This target is an alpha 1,4-glycosyltransferase domain-containing protein from Acetobacteraceae, and the sequence used here may be one domain of it. Enzymes of this family transfer sugars onto other molecules.

Target sequence: MIFQTFYEGCLGPQELACLTSFIKNGHHVIVYSYSHESLPPFLTGRDAREIMNKEKLFALDSGYHKGSYAIFADIFRWELLKQKGGIWIDTDVMCISENWPQSDIFFGYQDSKIINNAVMKFPAGHPLVAEAAEIAHTLGGHCEWGETGPLLLTSLVNKYNLHKYALPEDVFYPAQFWWARNIREEAVSHDKIDEFRRLGSVCIHLWNECLRTDRIDKNSFPQTESLLHHLLKQYNMLAFYEDYAMKMTLRMLLGCH

The binder is a 63-residue minibinder built mainly from helices.

Starting binder sequence: MTKEAFERRLENPKPFREARDEFLEALEKGAPKEEIAKLAEKVAEANPFLRKELYEVVEKYSN

In silico complex, binder last:
């Protein structure tokens, strides 16, 4: 299947592993970027200018999330789905299956109440996505966290009566957001990934926002026998984290922190 | 880095891991600059992604 995302800046080991996991499961990933020519040659890059003018690119300039493109990425997500349709994935989604839902529209519950926007499929020009894009553009950088993401999607699914397309939490979100630390730090059975597959899971969300809030380095090497460590071993992706760890060691020796 | 070099790195990490450990051990022991330079090149051959940083470390190495 073809998956789409946006990323601006240097891809860290978590982003590289997540994007590669789709390729390892026989899928294709398109990465939109304003610097798409600088993407690693094993990724398919497209110019983000096809979707939104670069002049609209912004990072948060103060507070806890300073330097983050996350609010901009939320706007870009809705605009991409409005113009192109297809499947959106966040860059912290790890694919574990070849066999994804085949419906024309899908999204998933993260819990009993909230529909998460880390994984979404819509046809181009769908009324929900068009309204989400309008709201996200109007709010710009002046919104609360989640106002252009999960809360917006949940509200609009209610408005458009689209709950029949909302998949159970086991499909996209088998590891809950309060596991964000445990995914990388708690030892689990090597059978855990197959347990998720038996429940119908096709991916695992790594919850970057929760890691950021808890001041956990998403790019640090995961604990041995953690869920993330098992995923990296199974898909032969430990090299992304080893390369990053060595690069940081060399930069530390150079006095670059 | 070429796509082929990257794919080899993913499939066979042992040459990189061995070269890395030898280089870091030599740094820790304060080995001569000529030895550090040779070991850094060995790491860079196994992992071209690190070449720039490795050469900068060697250039700044004062032992």
């Amino acid at each position: 299947m073809i998956f789409q995302t946006f990323y601006e800046g240097c891809l860290g080991p978590q982003e590289l592993a997540c994007l590669t996991s789709f390729i390892k499961n026989g899928h294709h990933v398109i990465v939109y970027s304003y610097s798409h020519e600088s993407l690693p040659p094993f990724l398919t890059g497209r110019d983000a200018r096809e979707i939104m003018n670069k002049e609209k690119l912004f990072a948060l300039d103060s507070g806890y999330h300073k330097g983050s493109y996350a609010i901009f990425a939320d706007i870009f997500r809705w605009e991409l789905l409005k113009q192109k349709g297809g499947i959106w994935i966040d860059t912290d989604v790890m694919c574990i299956s070849e066999n994804w839902p085949q419906s024309d529209i899908f999204f998933g519950y993260q819990d009993s109440k909230i529909i998460n926007n880390a994984v979404m499929k819509f046809p181009a020009g769908h009324p929900l996505v068009a309204e989400a894009a309008e709201i996200a553009h109007t709010l710009g950088g002046h919104c609360e966290w989640g106002e252009t993401g999960p809360l917006l999607l949940t509200s609009l699914v209610n408005k458009y009566n689209l709950h029949k397309y909302a998949l159970p939490e086991d499909v996209f979100y088998p590891a809950q957001f309060w596991w964000a630390r445990n995914i990388r730090e708690e030892a689990v059975s090597h059978d855990k990934i197959d347990e998720f597959r038996r429940l119908g899971s096709v991916c695992i969300h790594l919850w970057n926002e929760c890691l950021r809030t808890d001041r956990i380095d998403k790019n640090s090497f995961p604990q041995t026998e953690s869920l993330l460590h098992h995923l990296l071993k199974q898909y032969n992706m430990l090299a992304f984290y080893e390369d990053y760890a060595m690069k940081m060691t060399l930069r530390m020796l150079l006095g670059c922190h | 880095m070429t796509k082929e070099a990257f794919e080899r790195r993913l499939e066979n990490p042992k040459p990189f891991r061995e070269a890395r450990d030898e280089f870091l051990e030599a740094l820790e022991k304060g080995a001569p600059k000529e030895e550090i330079a040779k070991l850094a090149e060995k790491v860079a051959e196994a992992n071209p992604f690190l070449r720039k940083e490795l050469y900068e470390v060697v250039e700044k190495y004062s032992n």

Everything below, from structures and contacts to which mutant comes out ahead, is a structure prediction model's output; no assay has measured any of it.

The site on the target is mostly helical. Its greasy part includes M246, L250, L253 and L254, with F240 and the loop residue F42 further along. Charged residues are set among them: E242 and D243 are acidic, while K24, K247 and R251 are basic. The loop residue N236 offers polar groups.

In the starting binder, F6, F23, L50 and V57 cover greasy target residues. R9 and R17 form salt bridges with the target's D243 and E242, and E53 forms one with K247. This binder is the first parent. Each mutant is compared with the current parent and replaces it only if it is predicted to be better.

## Trial 1: E11D

The edit E11D, in the binder's first helix, shortens an acidic side chain. The mutant is predicted to bind about as well as the parent, which stays in place. E11 sits at the edge of the interface, only just reaching the target's K24 and N236, and D11 does the same. The charge is unchanged and the contact is slight either way, which probably explains the small effect.

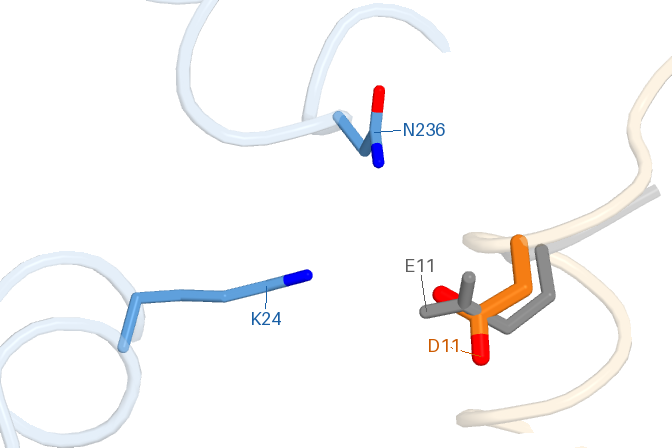
Close-up of E11D beside the target's K24 and N236, with the old side chain in gray, the new one in orange and the target in blue. The close-ups each come from a single predicted structure, whose polar contacts are dashed; the description keeps to bonds found in a majority of the models.

## Trial 2: R17M/E56D

R17M, in helix 2, swaps a positive side chain for a greasy one, and E56D shortens an acidic side chain in helix 4. Together they make a poorer predicted binder, and the parent is kept. In the parent, R17 has a salt bridge with the target's E242, and E56 packs against L254. The model gives no reliable placement for the mutant, so its new contacts are unknown. Losing the positive charge opposite E242 may hurt, but the two edits are not tested apart here.

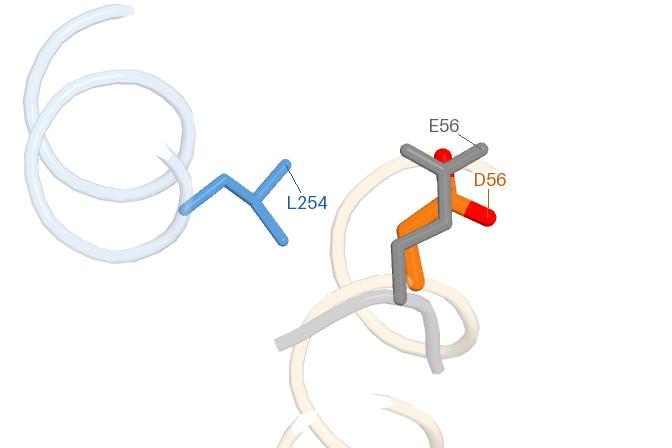
Close-up of E56D beside the target's L254.

## Trial 3: L50I

L50I, in the loop before helix 4, exchanges one greasy side chain for another of equal size but different branching. The mutant is a poorer predicted binder, so the parent remains. L50 packs against the target's M246, K247 and L250; for I50 the model finds no pose it trusts. Size and greasiness barely change, so shape may be what matters, though the contacts cannot confirm it.

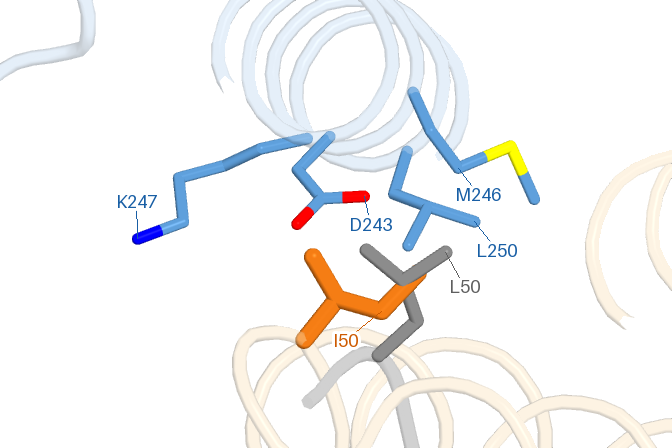
Close-up of L50I beside the target's D243, M246, K247 and L250.

## Trial 4: E53D

E53D shortens an acidic residue in helix 4. Predicted binding is about level with the parent, and the edit is not carried forward. E53 packs on the target's K247 and L250 and has a salt bridge with K247. D53 keeps that bridge, adds one to R251 and still touches L250, while the binder's E56 also gains a salt bridge with R251. Keeping the negative charge near these basic residues plausibly preserves the fit, yet the extra bridges bring no predicted gain.

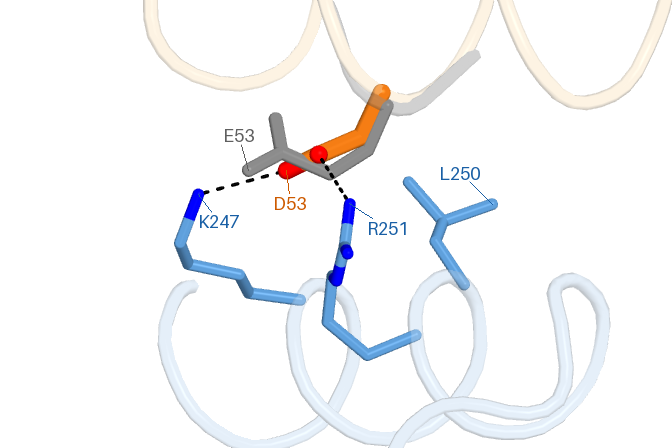
Close-up of E53D beside the target's K247, L250 and R251.

## Trial 5: F23L

F23L, in helix 2, replaces an aromatic ring with a smaller greasy side chain. This is a poorer predicted binder, and the parent holds its place. F23 lies against the target's M246 and L250, in the greasy middle of the site. The mutant's pose is too uncertain to show what L23 does there. Leucine is still greasy, so the likely loss is the bulk of the ring.

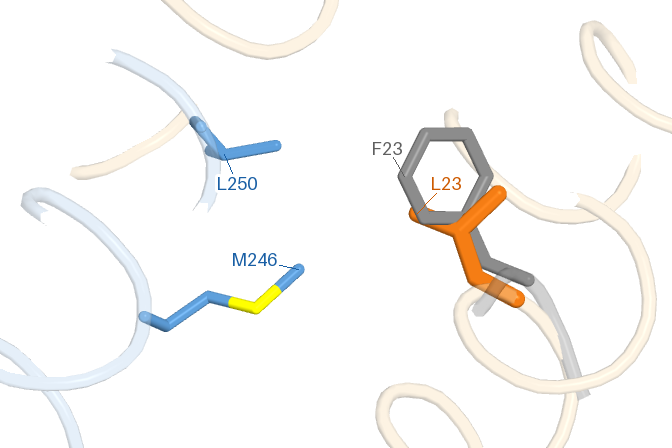
Close-up of F23L beside the target's M246 and L250.

## Trial 6: L10Q/E53D

L10Q puts a polar side chain in helix 1, and E53D returns alongside it in helix 4. The pair is a poorer predicted binder than the parent and is set aside. In the parent, the backbone of L10 hydrogen-bonds to the target's N236, and E53 holds its contacts with K247 and L250. Neither can be traced in the mutant, whose pose is unreliable. Since E53D alone is about neutral against this same parent, suspicion falls on L10Q or on the combination, but L10Q is never tested alone.

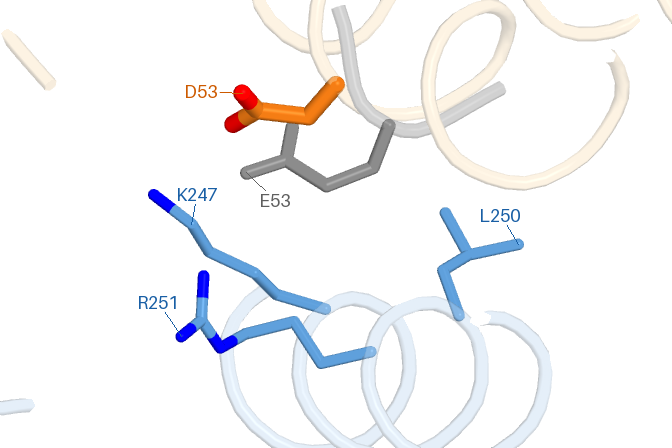
Close-up of E53D, with the mutant laid onto the parent's pose, beside the target's K247, L250 and R251.

## Trial 7: F6Y

F6Y, in helix 1, adds a hydroxyl group to an aromatic ring. The result is a poorer predicted binder, and F6 stays. In the parent, F6 packs between two aromatic residues of the target, F42 and F240. No dependable pose shows where Y6 goes. The ring itself is retained, so a plausible cause is the polar group added to a greasy contact.

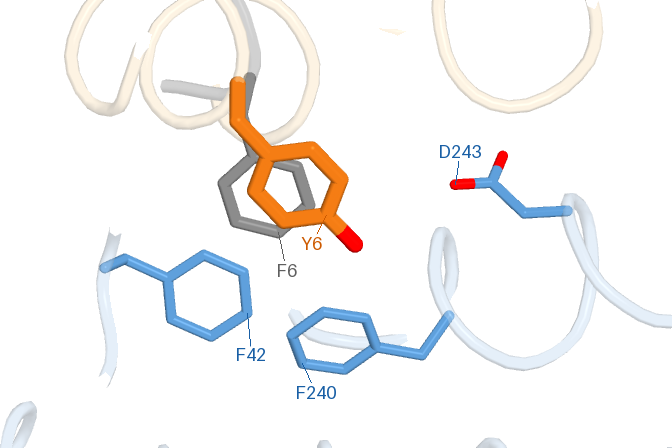
Close-up of F6Y beside the target's F42, F240 and D243.

## Trial 8: L10H/R20Y

L10H places a polar ring in helix 1, and R20Y trades a long positive side chain for an aromatic one in helix 2. The double mutant and the parent are predicted to bind about equally well, so the parent is unchanged. H10 keeps the backbone hydrogen bond to the target's N236, adds a side-chain bond to that residue's backbone, and packs on A239 and F240. Y20 keeps R20's contact with M246, adds L250, and hydrogen-bonds to the backbone of M246. In exchange, the binder's F23 and L24 lose their packing on M246, and V57 loses L250. The gains and losses may offset each other.

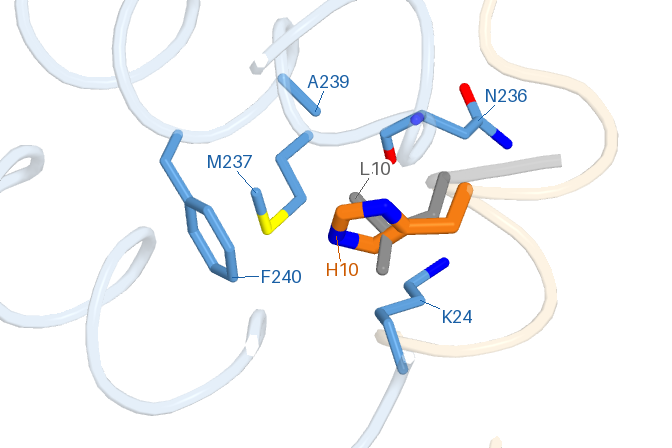
Close-up of L10H beside the target's K24, N236, M237, A239 and F240.

## Trial 9: L24V

L24V trims a greasy side chain in helix 2. It makes a poorer predicted binder, and L24 is retained. That leucine packs on the target's M246. The model is not confident of any pose for V24, so the change in contact cannot be read directly. Valine is equally greasy but smaller, and may fill the space beside M246 less well.

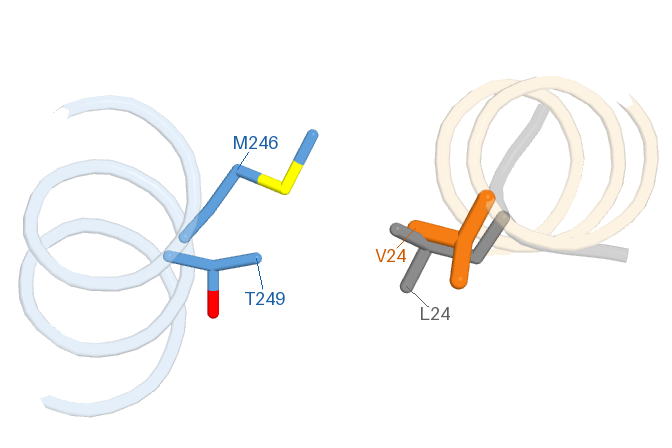
Close-up of L24V beside the target's M246 and T249.

## Trial 10: F49N/V57I

F49N replaces an aromatic loop residue with a polar one, and V57I slightly enlarges a greasy residue in helix 4. Together they give a poorer predicted binder, so neither is carried forward. F49 packs on the target's D243 and K247, while V57 touches L250, L253 and L254. The mutant has no trustworthy pose. Loss of the aromatic ring at position 49 is the more drastic change in chemistry, but this trial cannot separate it from V57I.

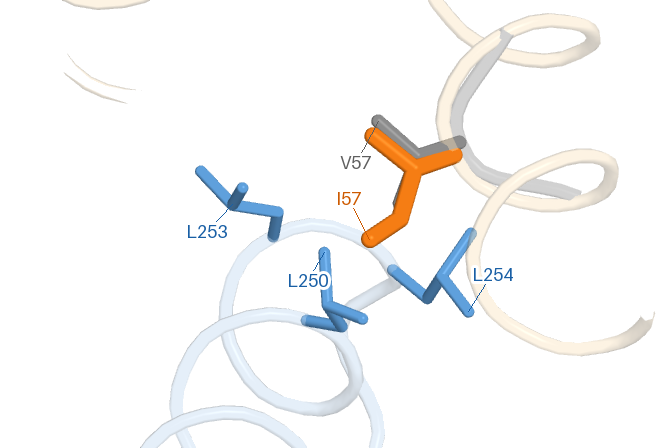
Close-up of V57I, with the mutant laid onto the parent's pose, beside the target's L250, L253 and L254.

## Trial 11: L24Y

L24Y puts a large aromatic side chain at the helix 2 position that held leucine. This mutant is a better predicted binder and becomes the new parent. L24 packs only on the target's M246; Y24 keeps that contact and reaches T249 too. The binder's V43 also comes to pack on M246. The larger ring probably covers more of the target's surface.

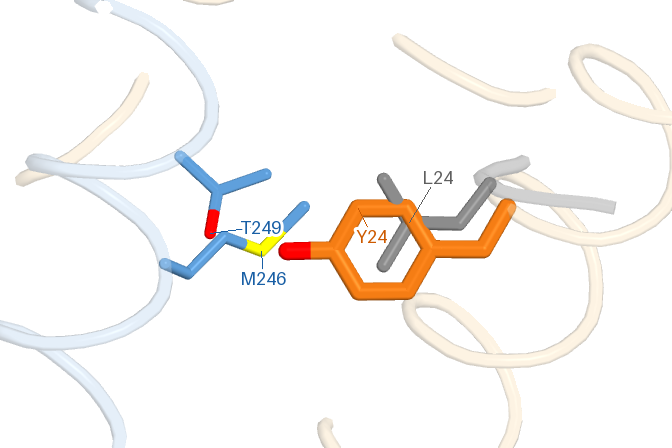
Close-up of L24Y beside the target's M246 and T249.

## Trial 12: Y55F

Y55F, in helix 4, removes a hydroxyl group from an aromatic side chain. Predicted binding hardly differs, and the parent, now carrying Y24, is kept. Neither Y55 nor F55 has a steady contact with the target. A change this far from the interface would be expected to matter little.

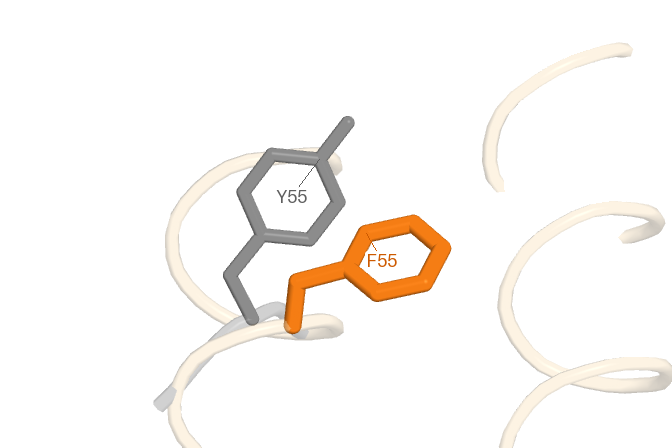
Close-up of Y55F, with no target residue close enough to be drawn.

## Trial 13: K29R/N47S

K29R swaps one positive side chain for another in helix 2, and N47S shortens a polar side chain in a loop. The double mutant is a far better predicted binder and becomes the parent. Residue 29 has no steady target contact before or after, and S47 keeps N47's hydrogen bond to the target's D243. Elsewhere, the binder's F16 now packs on E242 and L50 on D243. These modest changes do not account for so large a gain, and nothing here shows which edit is responsible.

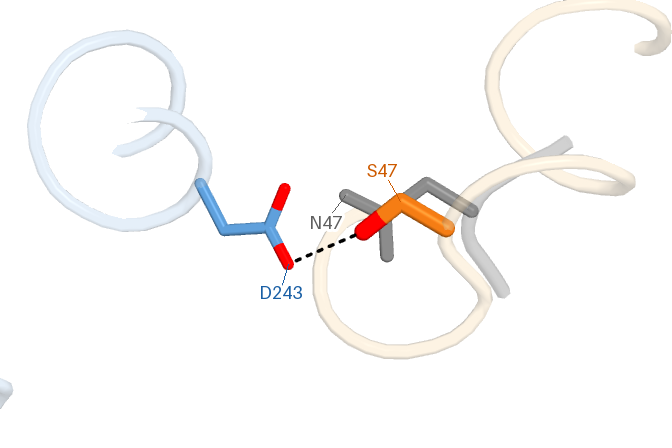
Close-up of N47S beside the target's D243.

## Trial 14: R9K

R9K, in helix 1, keeps a positive charge but changes the group that carries it. The mutant is a poorer predicted binder, leaving the parent in place. In this parent, R9 packs on the target's A239 and forms salt bridges with both E242 and D243. K9 has no steady contact with the target, and L50 loses its packing on D243. Positive charge alone is apparently not enough here; the side chain must also engage the surface.

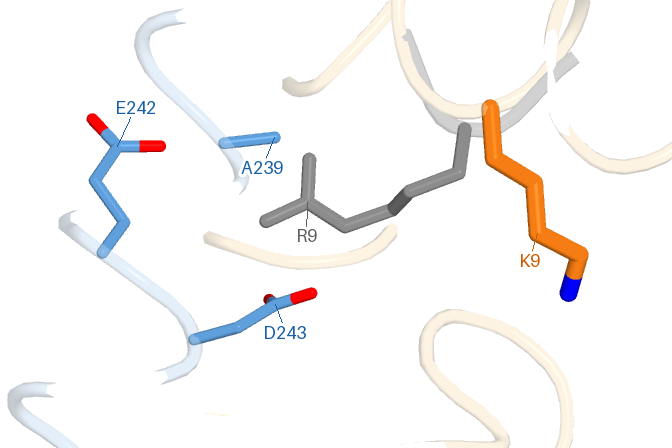
Close-up of R9K beside the target's A239, E242 and D243.

## Trial 15: T2E

T2E introduces a longer, acidic side chain near the binder's start. Predicted binding stays about the same, and the edit is dropped. T2 only grazes the target's P41, whereas E2 packs against it, and the binder's F16 gains a contact with D243. More contact does not translate into a predicted gain, perhaps because proline offers nothing for the new charge to pair with.

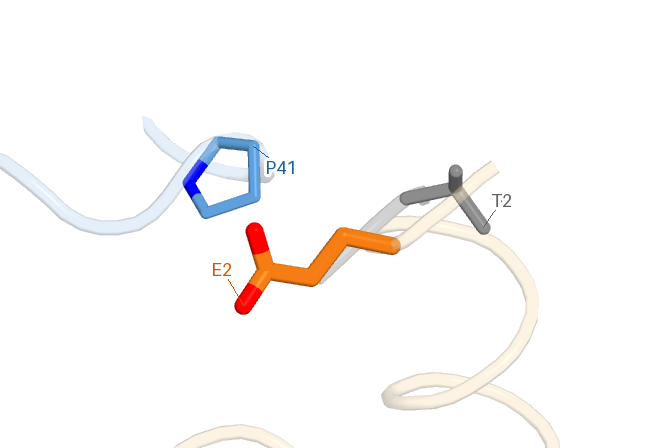
Close-up of T2E beside the target's P41.

## Trial 16: E53I

E53I replaces the acidic side chain in helix 4 with a greasy one. This is a far poorer predicted binder, and E53 is kept. I53 still packs on the target's K247 and L250 and adds R251 and L254, but the salt bridge with K247 is gone. In helix 1, L10 loses its packing on F240 and E11 its salt bridge with K24. The likeliest fault is a greasy group replacing a negative charge beside basic K247 and R251.

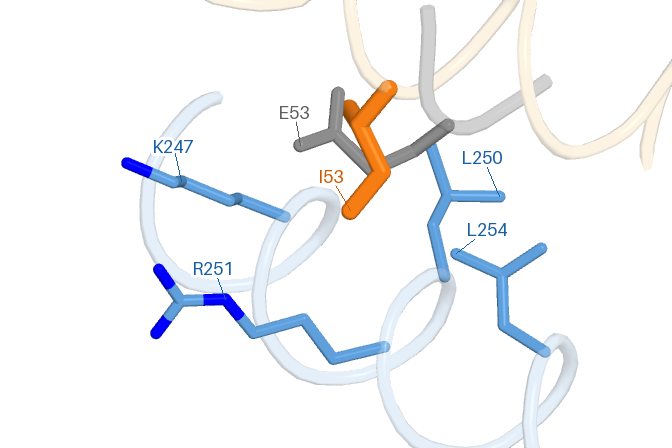
Close-up of E53I beside the target's K247, L250, R251 and L254.

## Trial 17: R20H

R20H puts a shorter, polar ring in helix 2. Predicted binding is far poorer, and the parent stands. R20 packs on the target's M246, but the model cannot settle H20 into a reliable pose. Histidine reaches less far than arginine, or than the tyrosine tolerated here alongside L10H, so lost reach over M246 is a reasonable guess.

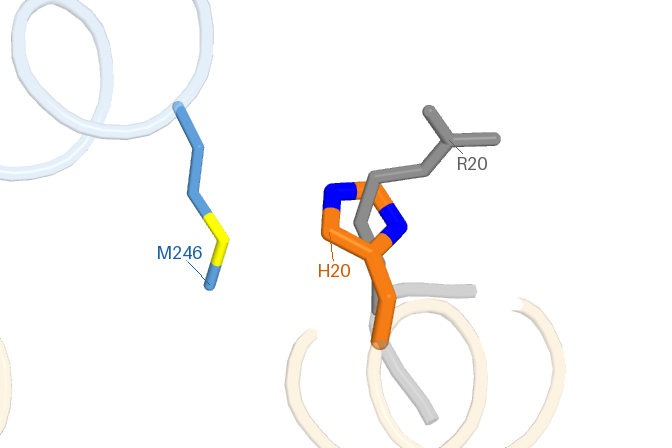
Close-up of R20H beside the target's M246.

## Trial 18: R9Y

R9Y exchanges the positive side chain in helix 1 for an aromatic one with a hydroxyl group. The mutant is a better predicted binder and replaces the parent. R9's salt bridges with the target's E242 and D243 disappear. Y9 instead packs on A239 and F240 and hydrogen-bonds to D243 and to the backbone of A239. The backbones of L10 and E11 now hydrogen-bond to N236, and P13 packs on A239, although E11 and E53 lose their salt bridges with K24 and K247. A side chain both aromatic and polar seems to suit this mixed surface.

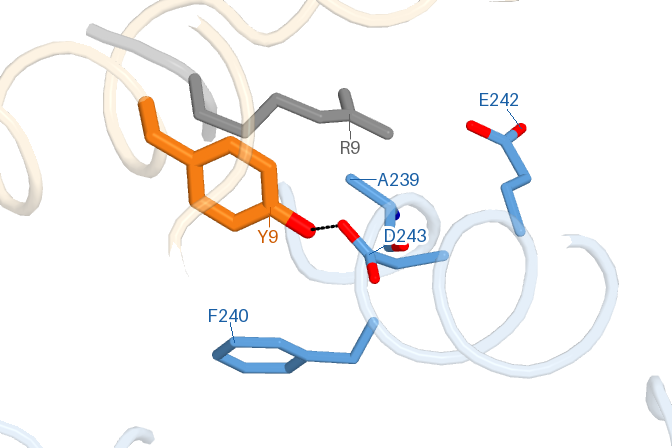
Close-up of R9Y beside the target's A239, F240, E242 and D243.

## The final design

The last parent is the best design overall. It carries R9Y, L24Y, K29R and N47S, is predicted to bind far better than the starting binder, and has a confidently modelled interface.

Final binder sequence: MTKEAFERYLENPKPFREARDEFYEALERGAPKEEIAKLAEKVAEASPFLRKELYEVVEKYSN

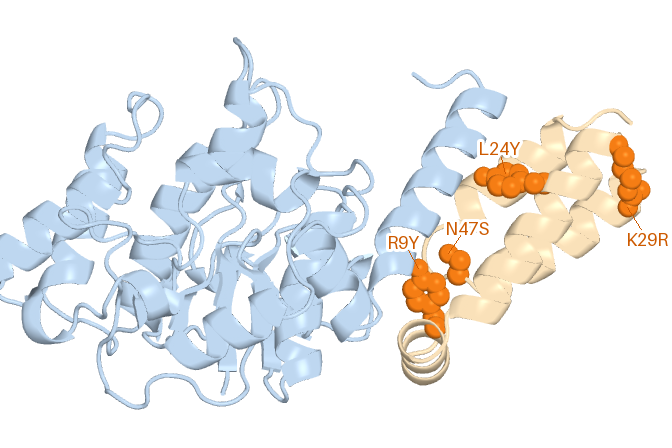
The whole final complex, with the target in pale blue, the binder in pale orange and the side chains that differ from the start as orange spheres.

## What this target wants from a binder

The predictions favor a broad greasy face over the target's M246 and L250. Binder position 23 does best with phenylalanine rather than leucine, and position 24 favors tyrosine over leucine, and leucine over valine. Position 50 favors leucine over isoleucine. At position 20, arginine is the safer choice: histidine is far worse, while tyrosine is tested only alongside L10H.

Near the target's F42 and F240, position 6 favors the plain ring of phenylalanine over tyrosine. Position 9 is different. There, tyrosine is favored over arginine, and arginine over lysine, which suggests that packing combined with hydrogen bonding counts for more than charge alone.

Position 53 should stay acidic beside the target's K247 and R251. Aspartate does about as well as glutamate, while isoleucine is far worse despite its extra packing. Yet the final pose lacks the salt bridge to K247, so that bridge alone cannot be the whole explanation.

Some lessons remain tentative. Arginine at 17, facing E242, and phenylalanine at 49 look worth keeping, but each was changed only alongside another edit. Serine at 47 keeps the bond to D243, though its share of the gain cannot be separated from that of K29R.

The predictions advise against trimming greasy side chains over M246, adding polar groups beside F42, and removing the negative charge near K247. They also warn against counting contacts as proof: several mutants gain contacts without becoming better predicted binders.